Client: What is the target?

Consultant: A DUF2187 domain-containing protein from Lapidilactobacillus, possibly just one domain of it.

Client: Here is the target sequence: MEITAIKIGDQFKCQVKEDMDYHFTGEVEKIYEHAVLLHIIEHDARDNENVYELNNRIVVNCKQLSAIA

And the starting antibody Fv, with heavy (HC) and light (LC) chains each numbered sequentially: VH: QVQLVQSGAEVKKPGSSVKVSCKASGGTASLYRVSWVRQAPGQGLEWMGWILSKDGSTNYAQKFQGRVIITADESSNTAYMELNSLKSEDTAVYYCAKRTYYIHEEDGYLHARLLTIWGQGTMVTVSS VL: DIVLTQTPLSLPVSLGDQASISCRSSQSLLDSNGYSRLHWYLQKPGQSPKLLIYKASYRASGVPDRFSGSGSGTDFTLKISRVEAEDLGVYFCSQETEDSIVTFGAGTKLELK

Predicted structure:
């Protein structure tokens, strides 16, 4: 996904194995040069501790964002 | 604060097996993803594998494939590492280590997930 | 597989010296966010390793500012501006892949002359 095509409030499906063990859905809160700050709005229950430690926020590179079908 | 407490030192004969335990305690203690790392006397650190306690999935370093079994018991917050067919070269201190997040202080959105909490180590001596 | 090569393997110092330790990776450690997945640990005698630096240059909580990390991609350096007695021990660089496969450098022993 190109950073210029992303708007605040857009929702994306993500998998960032470094930080989360399963897929999650995030909503864009802030846009950086090559990445976005996502509010995690849906996640696998097995990631509950990870989401808690992240305070529901994760920075994800725009290349790792997938459109929701 | 989460602490990892390991089982005591062991002396084993070649060809036998050892099973080392690693119990998480304190705070909101949870194993989650635990790695095992060993260190032979006077040598460096050698990663053996990890377990994700929530689904039992594992990943083993190629050197230990077929000899190592890593398991976890969610009800007791305890991980185990079993090493089979012991050789004298397996004499080492065995550590468990838990991945946690390190969050950048000025911007709580920048973070890293890496091995930050280590057990005290378990000496395993393999001798005839 | 990724190989981390540390130099030197032994670094004799006097207290108050500046110390510099290199770690070179056989492959780039840059992640998709532009951070290098290169970390530094200190293992003091008789202790388990403790995290010093994460993502090449960020100090872990409680680590004094005399420790600094630099570098990107494949070449990394850990510097201690003024060595204190508590800094003696073995320094390891490490990396983790996206699948959490971990590699350590061979270690650098910081010891008194």

Where is the site?

Consultant: It spans the target's V16–D21 loop, Y32, L37, the A45–L54 loop and helix, the R57–N61 strand and Q64. All structures and binding changes here are computed, not measured.

Client: I'm deciding whether to order HC K98N. Does it bind better or worse than the start?

Consultant: Neither; it's predicted to be about the same. Neither design settles into a reliable pose, so the start remains the running best.

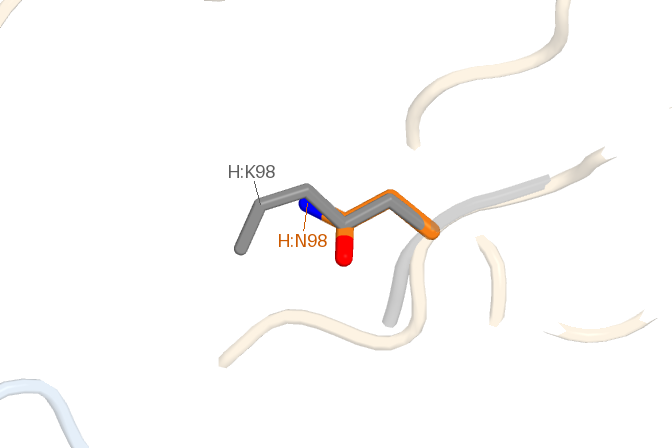
HC K98N, with the old binder overlaid on the new pose, the old side chain gray and the new orange; target residues, blue elsewhere, are too distant to draw. The close-ups each come from a single predicted structure, whose polar contacts are dashed; the text counts only contacts that most of the models share.

Client: What's the verdict on HC Y101D?

Consultant: Unfavorable: weaker predicted binding. This trades a CDR-H3 ring for a small acid, but with the pose still uncertain, contacts can't explain the drop.

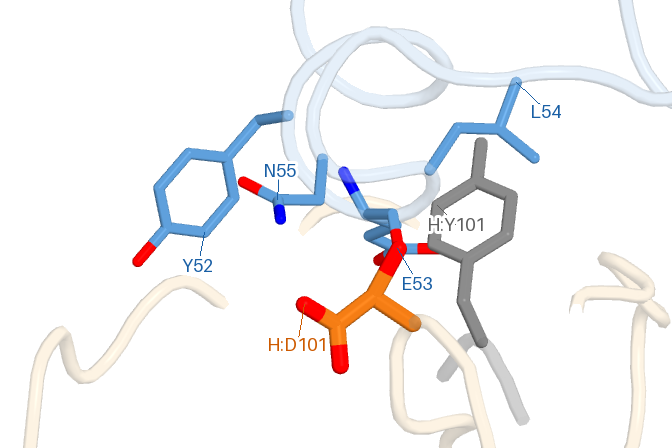
HC Y101D, with the old binder overlaid on the new pose, near target Y52, E53, L54 and N55.

Client: Does it bind better with HC K54Y?

Consultant: Yes, far better in the prediction. A credible pose emerges, with the CDR-H2 tyrosine against target A45 and R46. A ring plausibly suits that arginine better than another positive charge does. This becomes the running best.

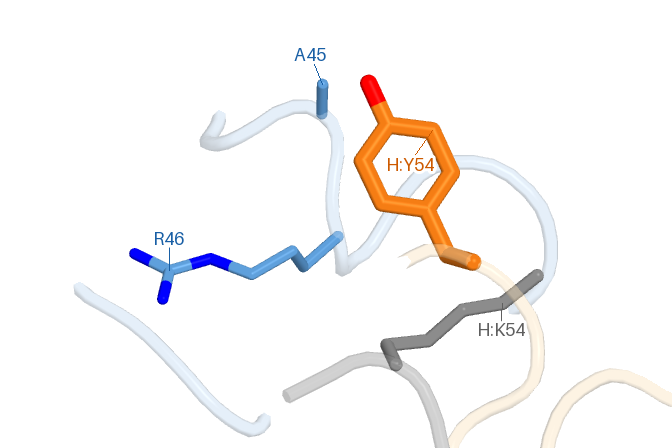
HC K54Y beside target A45 and R46.

Client: How is binding affected by HC H111Q?

Consultant: Positively, as modelled. In CDR-H3, glutamine keeps histidine's hydrogen bond to target D19 and its packing against D19 and L54. It also reaches I58 and V59, hydrogen-bonding to V59's backbone, so a flexible amide seems suited to bridging loop and strand. HC Y109 gains bonds to the target backbone, though HC R99 loses its salt bridge with target D21. The substitution carries forward.

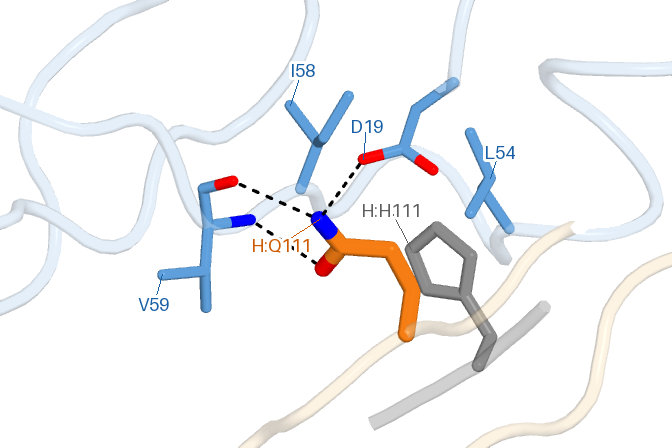
HC H111Q among target D19, L54, I58 and V59.

Client: Does LC S32R improve, impair or maintain binding?

Consultant: It likely maintains it, by the prediction. The CDR-L1 serine already touches target N61. Arginine adds a bond to N61 through its own backbone and contacts target Q64, without evident benefit. Serine stays.

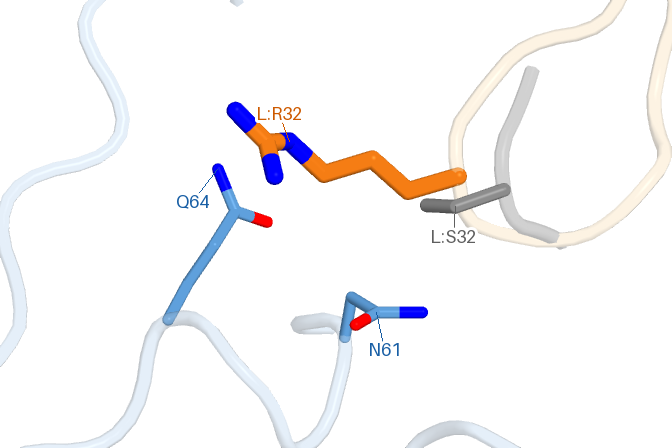
LC S32R beside target N61 and Q64.

Client: Would I regret ordering HC Y109E + LC D99W?

Consultant: Probably; predicted binding gets far worse. HC Y109 lies against target L37, R57 and V59 and bonds to the backbone of L54 and R57, whereas glutamate only meets target Y32. In CDR-L3, tryptophan gives up aspartate's salt bridge with target K17 and rests against D21. The pose shifts, and either substitution could be responsible.

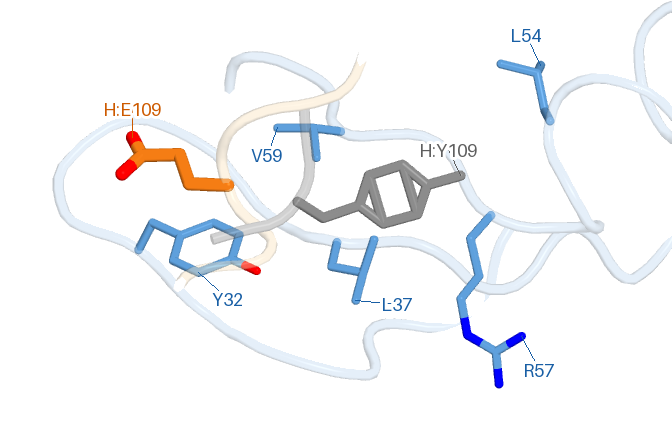
HC Y109E with target Y32, L37, L54, R57 and V59.

Client: Is HC E105T + HC Q111L better or worse than the running best?

Consultant: Far worse; computed binding drops. Leucine still touches target D19, L54 and I58, but cannot make glutamine's hydrogen bonds to D19 and V59. Threonine loses only a glancing contact with target R57. I suspect the missing amide, though the pair isn't separated.

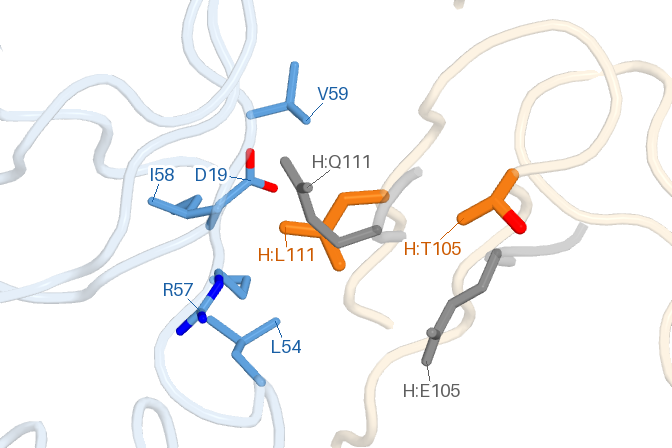
HC Q111L + HC E105T with target D19, L54, R57, I58 and V59.

Client: And the verdict on HC R33N?

Consultant: Indifferent: no real predicted change. The CDR-H1 arginine only grazes target D21, and asparagine makes no lasting contact, so little seems at stake. It isn't kept.

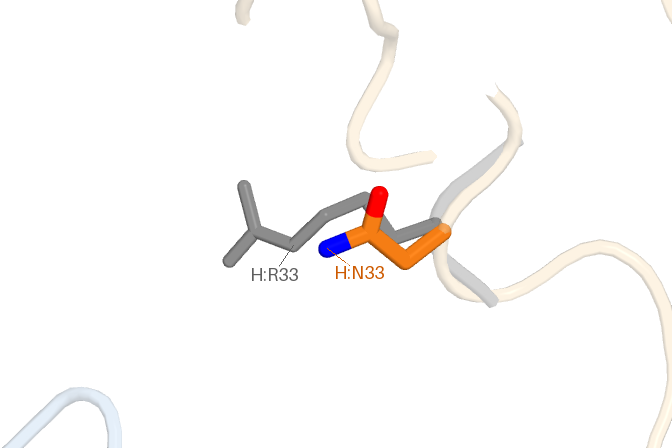
HC R33N, with the old binder overlaid on the new pose and no target residue close enough to draw.

Client: Is binding better with HC R33H + HC G108A?

Consultant: Yes, it's predicted to be better. Histidine stays clear of the target, while CDR-H3's alanine rests against target Y32, which glycine merely brushes. Salt bridges also form from HC K98 to target E53 and HC R99 to target D21. The added methyl may fill a gap or steady the loop, but neither substitution is tested alone. Both join the running best.

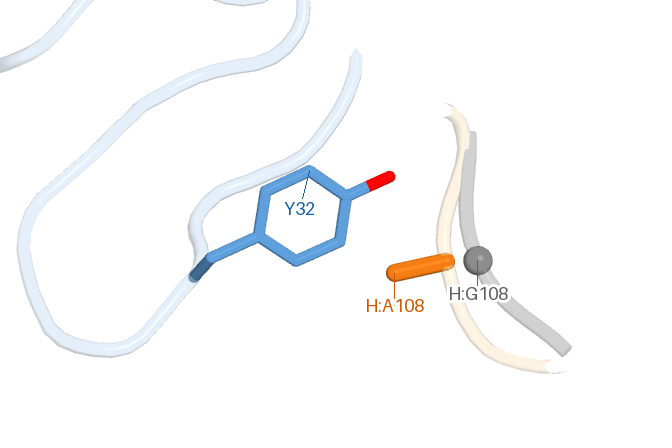
HC G108A beside target Y32.

Client: How does HC Y101H + LC A60L affect binding?

Consultant: Negatively, in the prediction. Like tyrosine, histidine bonds to target D19's backbone and touches D19, N50, E53 and L54. It adds hydrogen bonds to E53, but the HC K98 and HC R99 salt bridges disappear. LC position 60, in CDR-L2, has no stable contact either way.

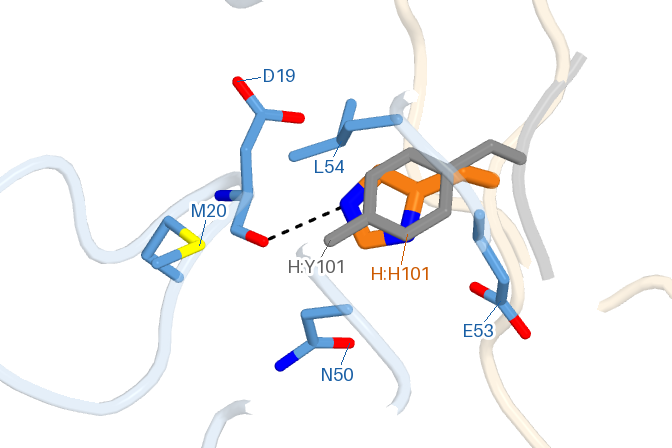
HC Y101H among target D19, M20, N50, E53 and L54.

Client: What's your estimate for HC Y101H alone?

Consultant: It likely impairs modelled binding, so histidine is enough to cause a drop. The same salt bridges go, and LC D31 again sits near the like-charged target E18. Perhaps the larger tyrosine holds the loop where its neighbors pair best; the extra hydrogen bonds don't compensate.

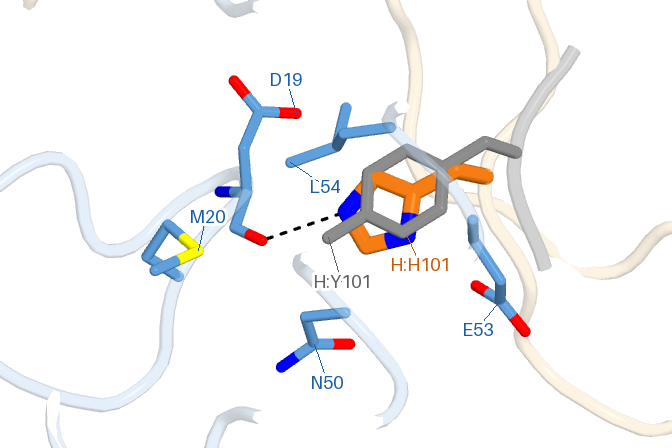
HC Y101H on its own, with target D19, M20, N50, E53 and L54.

Client: Is HC Y32K something I'd regret ordering?

Consultant: Probably; it's predicted to bind far worse. This CDR-H1 tyrosine hydrogen-bonds to target D21, N50 and the R46 backbone, and lies against E49 and N50. Lysine holds none of these, the pose moves, and the HC K98 and HC R99 salt bridges break. Positive charge apparently can't replace the ring and hydroxyl, even beside acids.

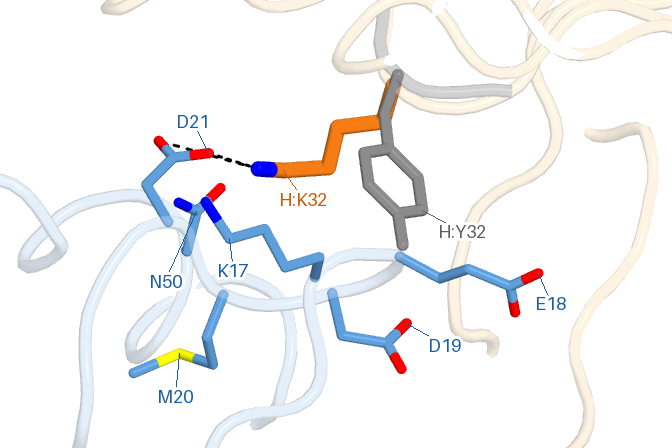
HC Y32K, with the old binder overlaid on the new pose, near target K17, E18, D19, M20, D21 and N50.

Client: Better or worse with HC L52M + HC Y101H?

Consultant: Worse; expected binding drops. In CDR-H2, leucine has no regular contact and methionine just skims target D21. Histidine again bonds to target E53 while those salt bridges vanish, so this resembles HC Y101H alone.

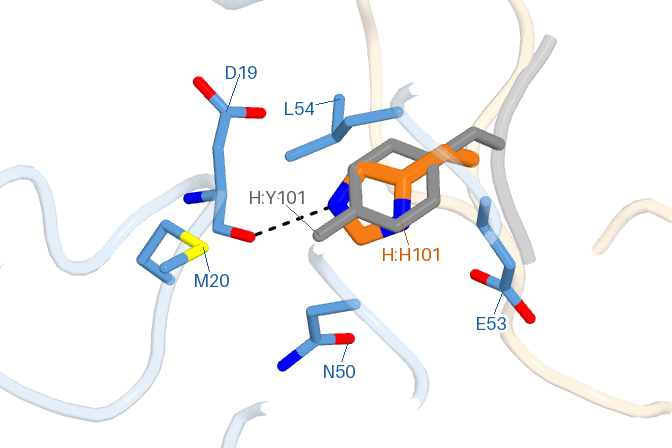
HC Y101H, in the variant with HC L52M, among target D19, M20, N50, E53 and L54.

Client: What's the verdict on HC L52I + HC R99N?

Consultant: Unfavorable: much weaker predicted binding, and no trustworthy pose. Neutral asparagine can't replace arginine's salt bridge with target D21, and the leucine has no contact to lose. That points toward HC R99N, though branched isoleucine could also disturb its loop.

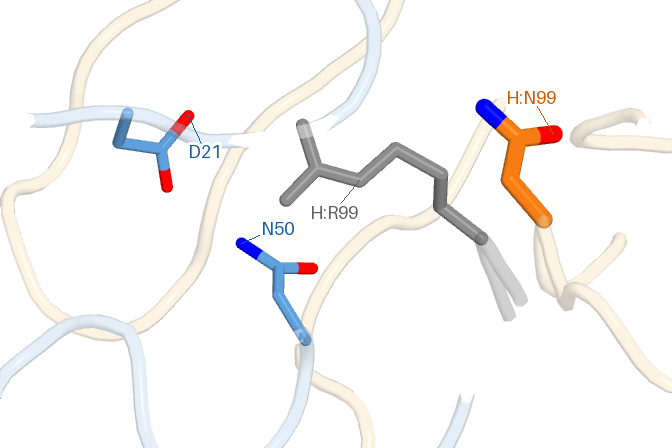
HC R99N near target D21 and N50.

Client: Does HC Y101H + HC H104E bind better?

Consultant: No, far worse as computed. HC H101 makes its usual contacts, while the HC R99 salt bridge goes and both HC A108 and HC Y109 lose contacts with target Y32. The drop exceeds that of HC Y101H alone, implicating the glutamate. CDR-H3 position 104 has no steady contact either way, so any effect is probably indirect, through loop shape or charge.

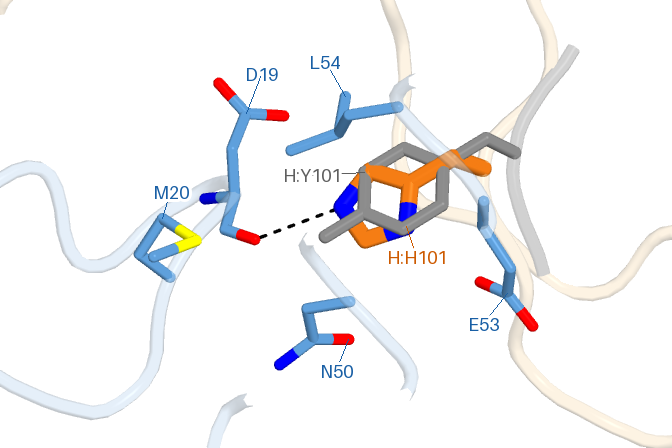
HC Y101H, in the variant with HC H104E, among target D19, M20, N50, E53 and L54.

Client: Which design is best overall?

Consultant: The one from step nine, HC R33H + HC K54Y + HC G108A + HC H111Q, with a confident modelled interface and far better predicted binding than the start: VH: QVQLVQSGAEVKKPGSSVKVSCKASGGTASLYHVSWVRQAPGQGLEWMGWILSYDGSTNYAQKFQGRVIITADESSNTAYMELNSLKSEDTAVYYCAKRTYYIHEEDAYLQARLLTIWGQGTMVTVSS VL: DIVLTQTPLSLPVSLGDQASISCRSSQSLLDSNGYSRLHWYLQKPGQSPKLLIYKASYRASGVPDRFSGSGSGTDFTLKISRVEAEDLGVYFCSQETEDSIVTFGAGTKLELK

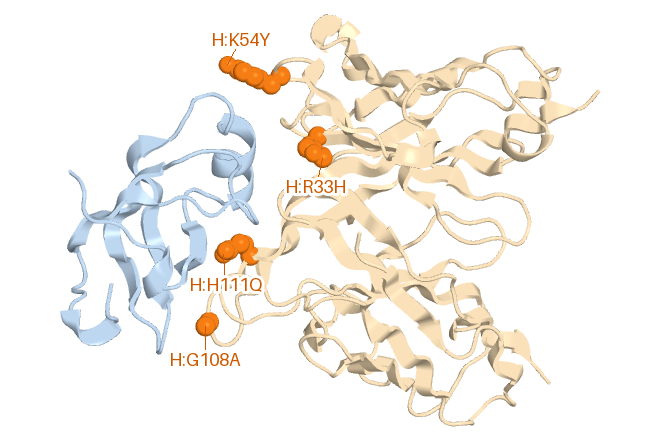
The final complex, target pale blue and binder pale orange, with side chains that differ from the start as orange spheres.

Client: So what does this target want?

Consultant: The predictions favor tyrosines at HC 32, 54 and 101, facing the target's D19–D21 and R46–L54 stretches, and an amide at HC 111 linking target D19 to V59. From combined substitutions, they more tentatively favor HC Y109 along the target strand and HC A108 against target Y32.

The modelled interface also pairs charges: HC R99 and HC R113 with target D21, HC K98 with target E53, and LC D99 with target K17. LC S32 and LC N33 hydrogen-bond around target N61, though arginine at LC 32 brings no predicted gain.

The predictions disfavor lysine at HC 32 and histidine or aspartate at HC 101. Less certainly, they argue against leucine at HC 111, removing HC R99's charge, tryptophan at LC 99, and glutamate at HC 104 or 109.